Editing a nanobody against a bacterial single-stranded DNA-binding protein

The target, bacterial single-stranded DNA-binding protein: MSQYSINRVVLVGRLTQDPELRALPSGTSVCAMRIACNSRQRDADGTYSERPNYFDVSSFGAAGENVAEFMRKGSRVAIDGRLEWREWEAEQKKRQAVSIVADSVMFLDSPGERRAEEGGELAGVGAGGADDGLDF

The starting nanobody, numbered sequentially along its chain: QVQLVESGGGLVQVGGSLRLSCVVSGSISRIHSMGWYRQAPGKRREMVADITRRGRIYYAGSVKGRFTISRDNAKKTSYLQMNNVKPEDTGVYYCRLLSRGTYWGQGTQVTVSS

A model of the two together, with the target as the first chain:
């Protein structure tokens, strides 16, 4: 009944940790992201407060592999995806979860912006191995 | 340019132990996970175990508690310790590397005899 259903999630936020790429039992790659996407709320006294939200988002296949290769904790990201609901039984009880699956992931940081966030890199501070070039 | 070489396969008696190794050679970018798959005759290739760079581990239910996966970063090597093996563990075991793309080894035969 697709004509009566809308299922779309749009997020812009920052990764709270490095993304983690793993293989599903089927062999498909999946990259797990946790994205901070804060809400702004108006309090009763008219002032504004910020409430943190943390969303778990999965990206599959080549897109997920790219996320894992190029993003790090603090990376700014835009997600266009959908909710997936699932149910299972554990310890004789029904369990359910909702997860976010990305259809598109957009990298919002430039390469220069990421390097500038490390601070002092242009000031001649030698940082051999400062990036992840030593993966083994 | 990237090669994965499995070793340690062979014949093992039911209840016995065997240790498989997978050595990575060549120039490769970040390795996100290392895993082991197996394929029994007439069956699909199935994941046995996987370990991520952050140390998260997955085991197939059929081997949980009996098999242990680990990695040695200095040697660029993944290990699968197979204990208390059963006839249904017989098959070709493949090392898998998840990096920028997927890499597979050639496979090593494990045969469990009674």
């Amino acid at each position: 009944m697709s004509q009566y259903s809308i299922n779309r999630v749009v997020l812009v936020g920052r990764l709270t940790q490095d993304p983690e790429l793993r293989a599903l039992p089927s062999g498909t790659s999946v990259c797990a992201m946790r994205i901070a996407c804060n809400s702004r709320q108006r309090d009763a006294d008219g002032t504004y407060s910020e409430r943190p939200n943390y969303f778990d988002v999965s990206s599959f296949g080549a897109a997920g592999e790219n996320v894992a290769e190029f993003m790090r904790k603090g990376s700014r990201v835009a997600i266009d995806g959908r909710l997936e609901w699932r149910e299972w039984e554990a310890e004789q009880k029904k369990r359910q979860a909702v997860s976010i699956v990305a259809d598109s992931v957009m990298f919002l940081d430039s390469p220069g912006e990421r390097r500038a966030e490390e601070g002092g890199e242009l000031a001649g501070v030698g940082a051999g191995g400062a990036d992840d070039g030593l993966d083994f | 340019q990237v090669q994965l070489v499995e070793s340690g396969g062979g014949l093992v008696q039911v209840g016995g132990s065997l240790r498989l190794s997978c050595v990575v050679s060549g120039s490769i970018s970040r390795i996100h996970s290392m895993g082991w798959y197996r394929q029994a005759p007439g069956k699909r290739r199935e994941m046995v175990a996987d370990i991520t760079r952050r140390g998260r581990i997955y085991y197939a239910g059929s081997v949980k508690g009996r098999f242990t996966i680990s990695r040695d970063n200095a040697k660029k090597t993944s290990y699968l310790q197979m204990n208390n093996v059963k006839p249904e563990d017989t098959g070709v075991y493949y090392c898998r590397l998840l990096s920028r793309g997927t890499y597979w080894g050639q496979g090593t035969q494990v045969t469990v005899s009674s």

All structures and binding outcomes here are predictions, with no measurements behind them.

The first candidate makes two CDR1 edits, R30W and H32E, and predicted binding is greatly reduced. In the starting design, R30 forms a salt bridge with target D135 while lying near target R72, and H32 rests against target L21 and A68. Losing a charge pair and putting an acid beside nonpolar residues could both be costly, but the candidate has no reliable pose to check.

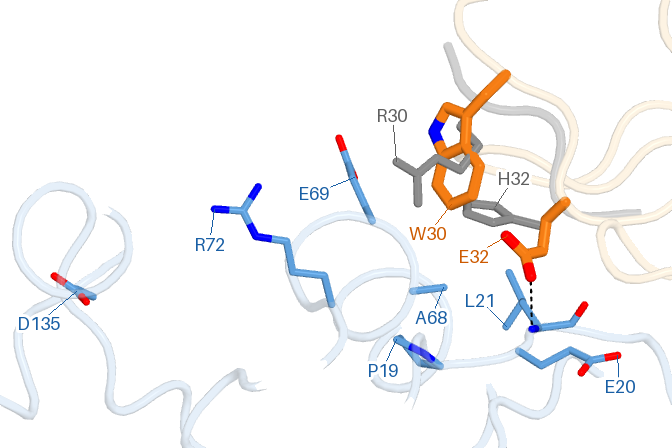
R30W and H32E near target L21, A68, R72 and D135, with old side chains in gray, new ones in orange and target residues in blue. Dashes in these pictures mark polar contacts in a single prediction; only those that persist from model to model count as bonds in the text.

T52S in CDR2, together with S99N in CDR3, is predicted to boost binding. Serine keeps threonine's hydrogen bond to target E20 but gives up its contact with target R22. Position 99 goes from grazing target L21 to grazing E69. Next door, R100 gains a hydrogen bond to target N66 and the G101 backbone gains one to target E65, so CDR3 may sit better against the helix. The pair becomes the incumbent, with neither edit tested alone.

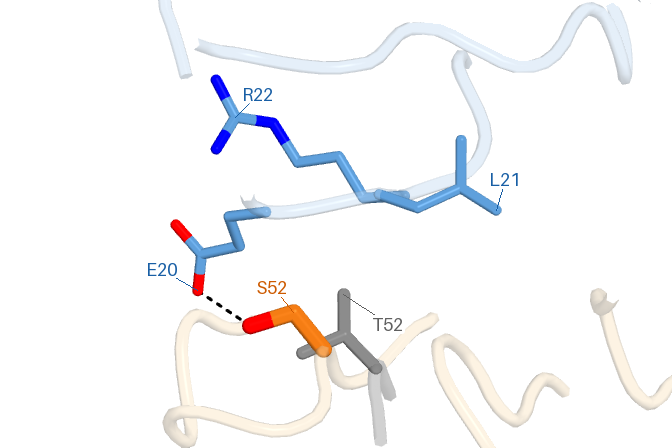
T52S beside target E20, L21 and R22.

Combining R30Q and R100Q is strongly disfavored by the calculation. R30 only brushes target D18 in the incumbent, whereas R100 bonds to target N66 and lies against E69 and F70. The new complex cannot be placed with confidence. Removing two positive charges near acidic residues is a plausible cause.

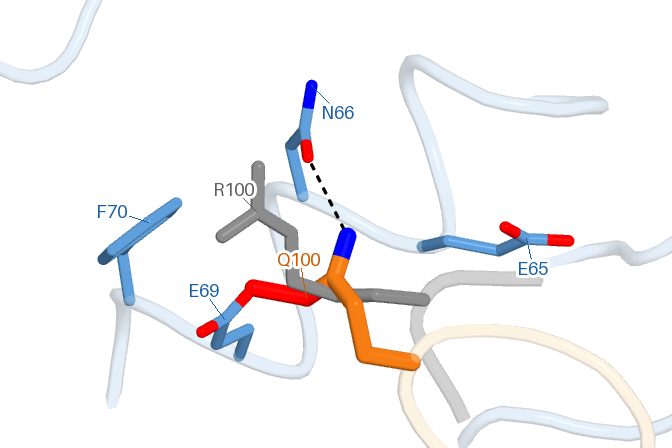
R100Q with target E65, N66, E69 and F70.

With S52A alone, predicted affinity is lower. Alanine still touches target E20 but has no hydroxyl to bond with it. A new salt bridge from R54 to target D18 and a contact from R96 to target G27 apparently do not compensate, suggesting that the hydroxyl matters.

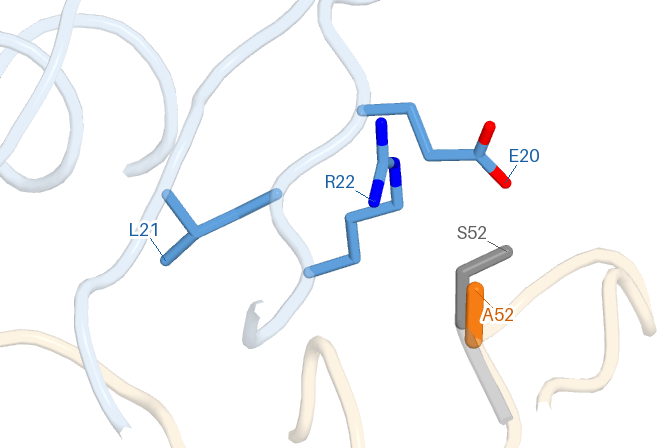
S52A next to target E20, L21 and R22.

The next candidate pairs R54K with N99S and is predicted to diminish binding. In CDR2, lysine trades arginine's hydrogen bond to target Q17 for one to the D18 backbone, staying against E20. S99 makes no lasting contact, and the bonds from R100 and G101 to the target helix disappear. Those bonds arrived with N99, which points tentatively to the CDR3 edit.

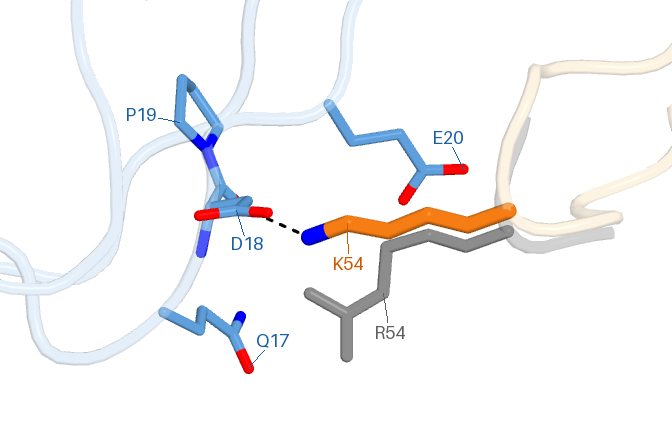
R54K alongside target Q17, D18 and E20.

R53S, a single CDR2 edit, is predicted to be helpful. The incumbent's arginine has no stable partner. Serine hydrogen-bonds to the backbone of target L21, and the two main chains also bond directly. A small polar residue probably lets the loop approach the target strand more closely. This candidate is the new incumbent.

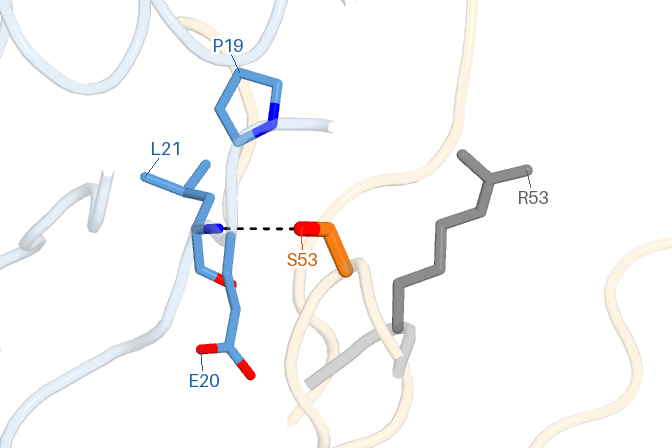
R53S with target P19, E20 and L21.

S29G in CDR1 plus T102R at the end of CDR3 leaves predicted affinity much lower. Glycine removes the hydrogen bond from binder S29 to target E69. R102 reaches the backbone of target G27, where threonine had no regular contact, but binder D50 loses its hold on target A23 and G101 its bond to target E65. The new contact seems a poor trade for those losses.

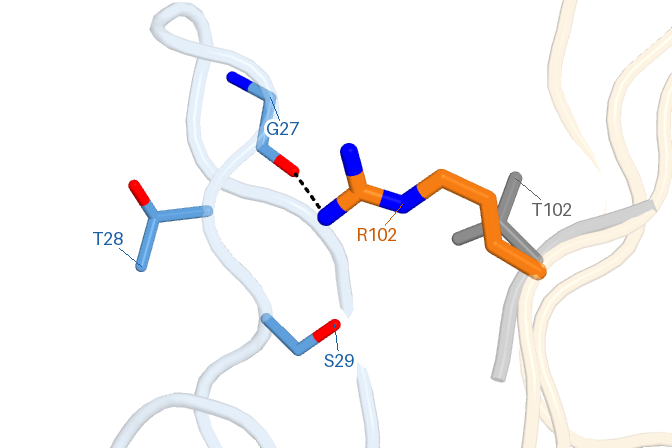
T102R near target G27, T28 and S29, with the old binder laid onto the new pose.

Three edits together, S29P, D50R and S53Y, are predicted to be very harmful. Each replaces a residue that hydrogen-bonds to the target: binder S29 to E69, D50 to the A23 backbone and S53 to the L21 backbone. Proline restricts the loop, while arginine and tyrosine add bulk beside the target strand. Without a dependable pose, these remain possible explanations.

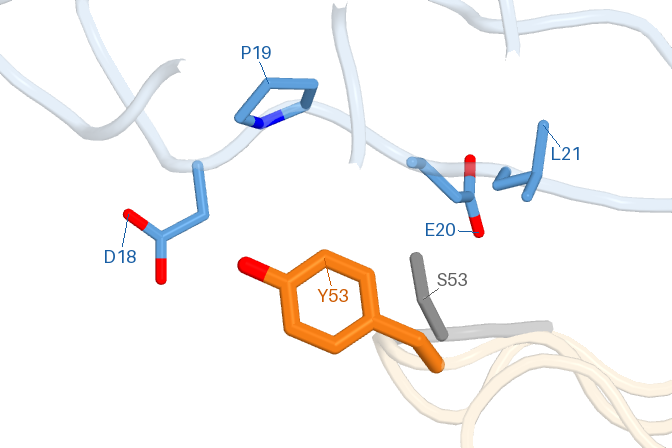
S53Y overlaid on the incumbent's pose, near target P19, E20 and L21.

For R30Y with S52K, predicted binding is sharply reduced. Tyrosine removes a positive charge near target R72, which might seem useful. Lysine, however, replaces the small hydroxyl-bearing residue that fits against target E20 and R22, and may be too long for the space. No convincing pose emerges to separate the two effects.

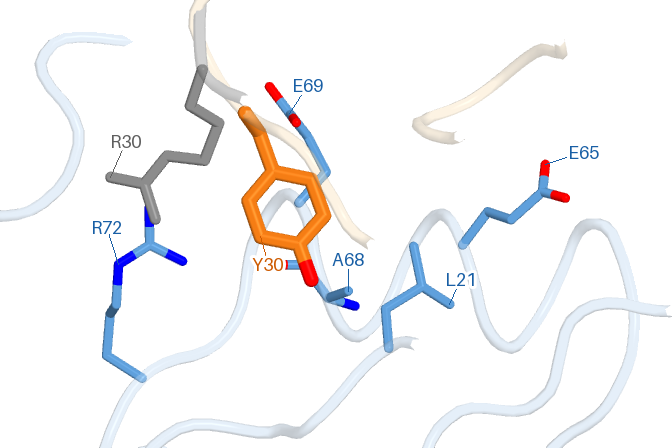
R30Y overlaid on the incumbent's pose, with target A68, E69 and R72.

R30D on its own is heavily disfavored by the calculation. Aspartate might be expected to pair with target R72, but it finds no consistent partner, and D50 stops packing against target A23. These contacts do not account for so large a drop. One possibility is that the surrounding acidic surface, including target D18 and E69, matters more than R72 does.

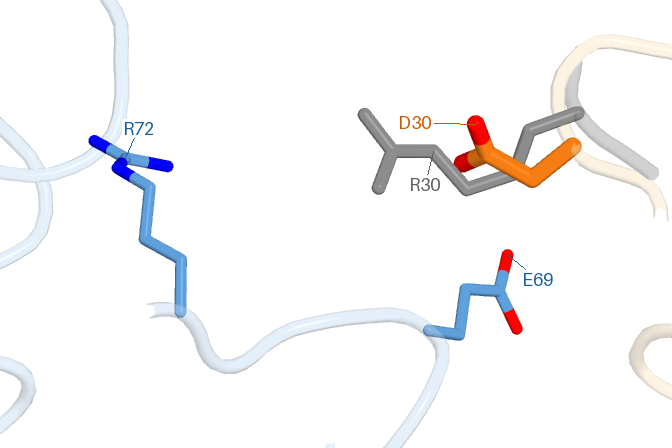
R30D near target E69 and R72.

The combination of S53R, I57T and N99S is predicted to diminish binding substantially. Restoring R53 removes both bonds to the target L21 backbone. Position 57 stays clear of the target with either residue. S99 loses asparagine's light contacts, L98 leaves target A23, and the bonds from R100 and G101 to the helix vanish again. Two previously adopted edits are undone at once, so the cost may be shared.

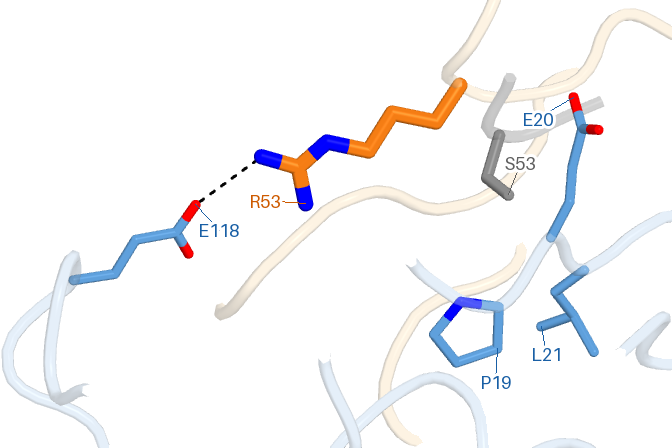
S53R with target P19, E20 and L21.

With S29G, R54K and N99D together, predicted binding is improved. G29 gives up the bond to target E69, K54 switches from target Q17 to the D18 backbone, and D99 puts a negative charge near target E69. I31 gains nonpolar contacts with target P19 and A68, while H32 leaves target L21 and A68 and R100 loses its bond to target N66. The edited residues' own contacts do not explain the gain, though a more flexible CDR1 may settle differently. All three edits enter the incumbent, including two that were earlier part of disfavored candidates.

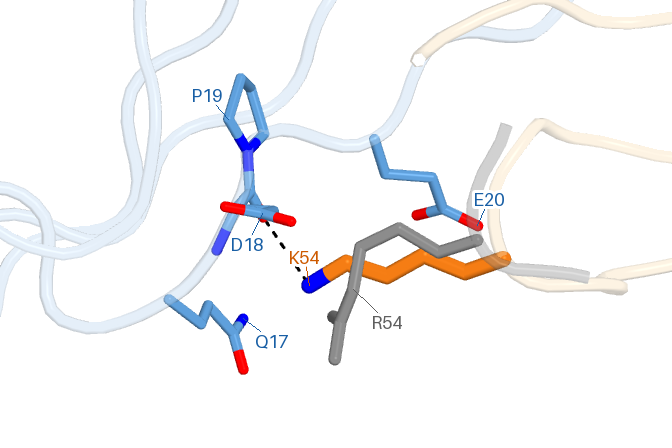
R54K beside target D18, P19 and E20.

Reversing one of them, K54R, is predicted to be harmless. Arginine returns to target Q17 in place of lysine's bond to the D18 backbone, and both residues lie against target E20. Either long, basic side chain seems to serve, so the preceding gain probably comes from position 29, position 99 or both. The incumbent keeps K54.

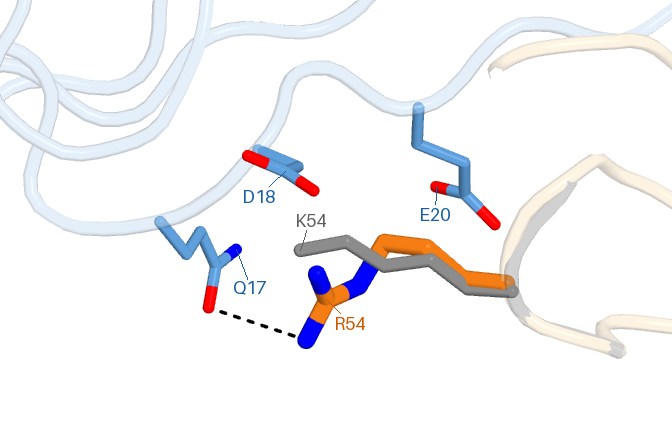
K54R with target Q17, D18 and E20, the old binder laid onto the new pose.

A candidate carrying R30S, I31T and S52R has far lower predicted affinity. In the incumbent, R30 now forms a salt bridge with target D18 and bonds to the M71 backbone; serine does neither. T31 merely skims target E20, where isoleucine packed against D18, P19 and A68. R52 pairs with target E20 but also approaches the positive R22. The nanobody shifts, gaining contacts through R96, L98 and R100 while M47 leaves target L24 and D50 leaves target A23. The new salt bridge appears not to repay this disruption.

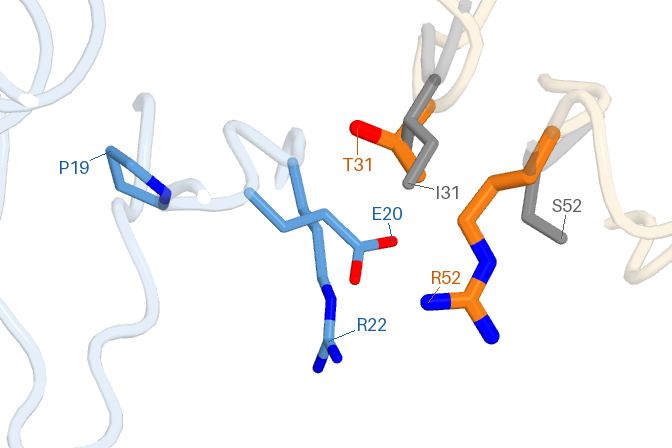
S52R and I31T near target P19, E20 and R22, with the old binder laid onto the new pose.

The CDR3 edits L98E, D99R and G101A are predicted to be severely harmful. R99 could in principle relieve the repulsion from target E69. But E98 puts an acid where leucine packs against target L21, S29 and E65, and A101 adds a methyl group where the backbone bonds to target E65. The pose is too uncertain to tell which matters most.

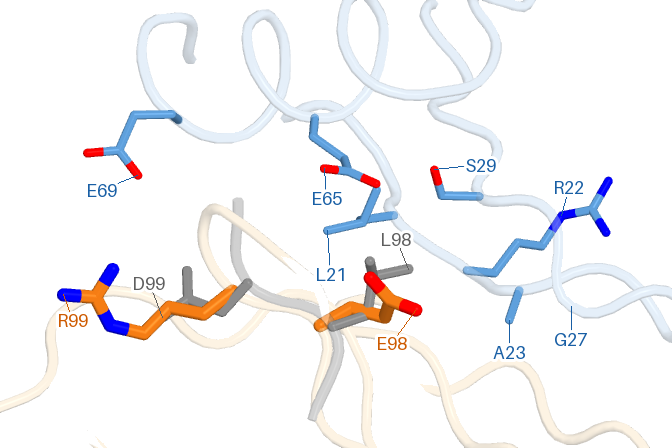
L98E and D99R overlaid on the incumbent's pose, with target L21, S29, E65 and E69.

After R30K, K54R and R56N, predicted binding is essentially unchanged. K30 keeps the positive charge but only grazes target D18 and R72, and I31 gains contact with R72. R54 bonds to the target D18 backbone as lysine did. N56 replaces a salt bridge to target E20 with a hydrogen bond and removes a like charge near target R22, effects that may offset each other. The incumbent stands.

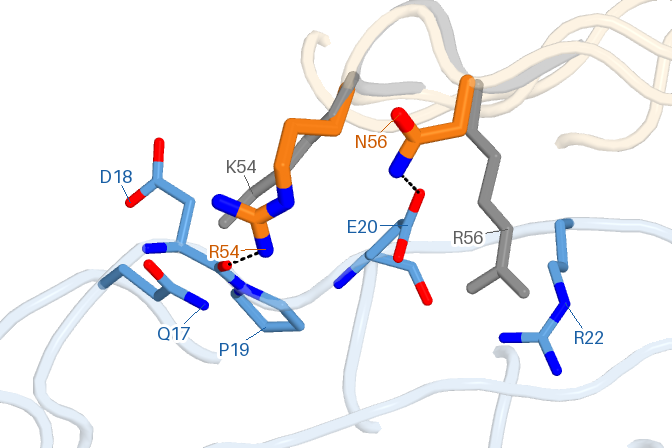
K54R and R56N with target Q17, D18, E20 and R22.

K54R with L98I is predicted to be harmless. R54 again bonds to target Q17. Isoleucine keeps leucine's contacts with target L21, S29 and E65 and adds A23, while binder S33 meets target L21 and D99 is no longer close to target E69. The site seems to accept either aliphatic shape, and the incumbent is retained.

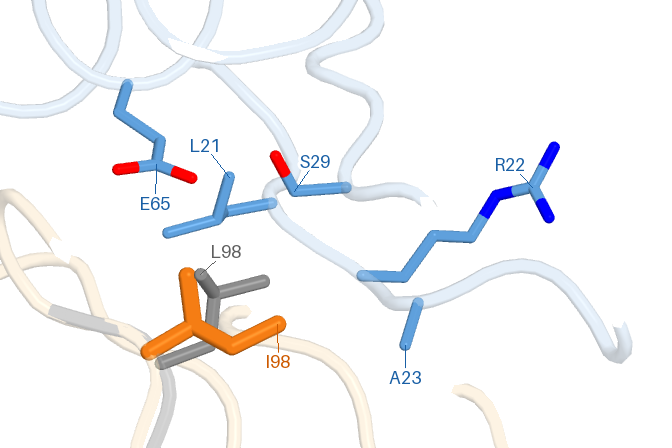
L98I among target L21, A23, S29 and E65.

The best design overall carries S29G, T52S, R53S, R54K and S99D. Its predicted binding is greatly improved over the start, although confidence in the modelled interface is only moderate.

Its sequence: QVQLVESGGGLVQVGGSLRLSCVVSGSIGRIHSMGWYRQAPGKRREMVADISSKGRIYYAGSVKGRFTISRDNAKKTSYLQMNNVKPEDTGVYYCRLLDRGTYWGQGTQVTVSS

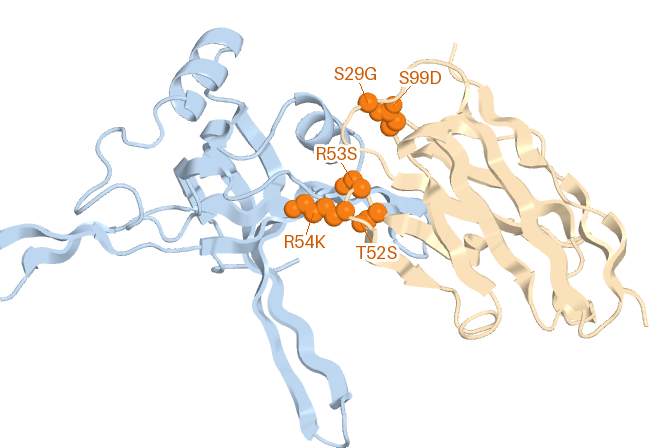
The whole final complex, with the target in pale blue, the binder in pale orange and side chains that differ from the start as orange spheres.

The predictions favor a binder that lays CDR2 along target residues D18 to P25 and reaches the E65 to F70 helix with CDR3. Along the strand, they favor serine at binder positions 52 and 53, bonding to target E20 and the L21 backbone. Position 54 takes lysine or arginine. D50 holds target A23, while M47 and Y58 pack against target P25, though none of these three was edited alone.

In CDR1, the calculation favors a positive residue at 30, near target D18, and the best design uses nonpolar I31 against target P19 and A68. In CDR3, leucine or isoleucine at 98 suits target L21, R100 covers target E69 and F70, and the G101 backbone bonds to target E65. Candidates with asparagine or aspartate at 99 are favored, but always in company with other edits.

What the predictions most directly argue against is an acid at 30, loss of the hydroxyl at 52 and arginine at 53. Neutral residues at 30, long basic ones at 52, tyrosine at 53 and an acid at 98 also look risky, though they appear only in combinations.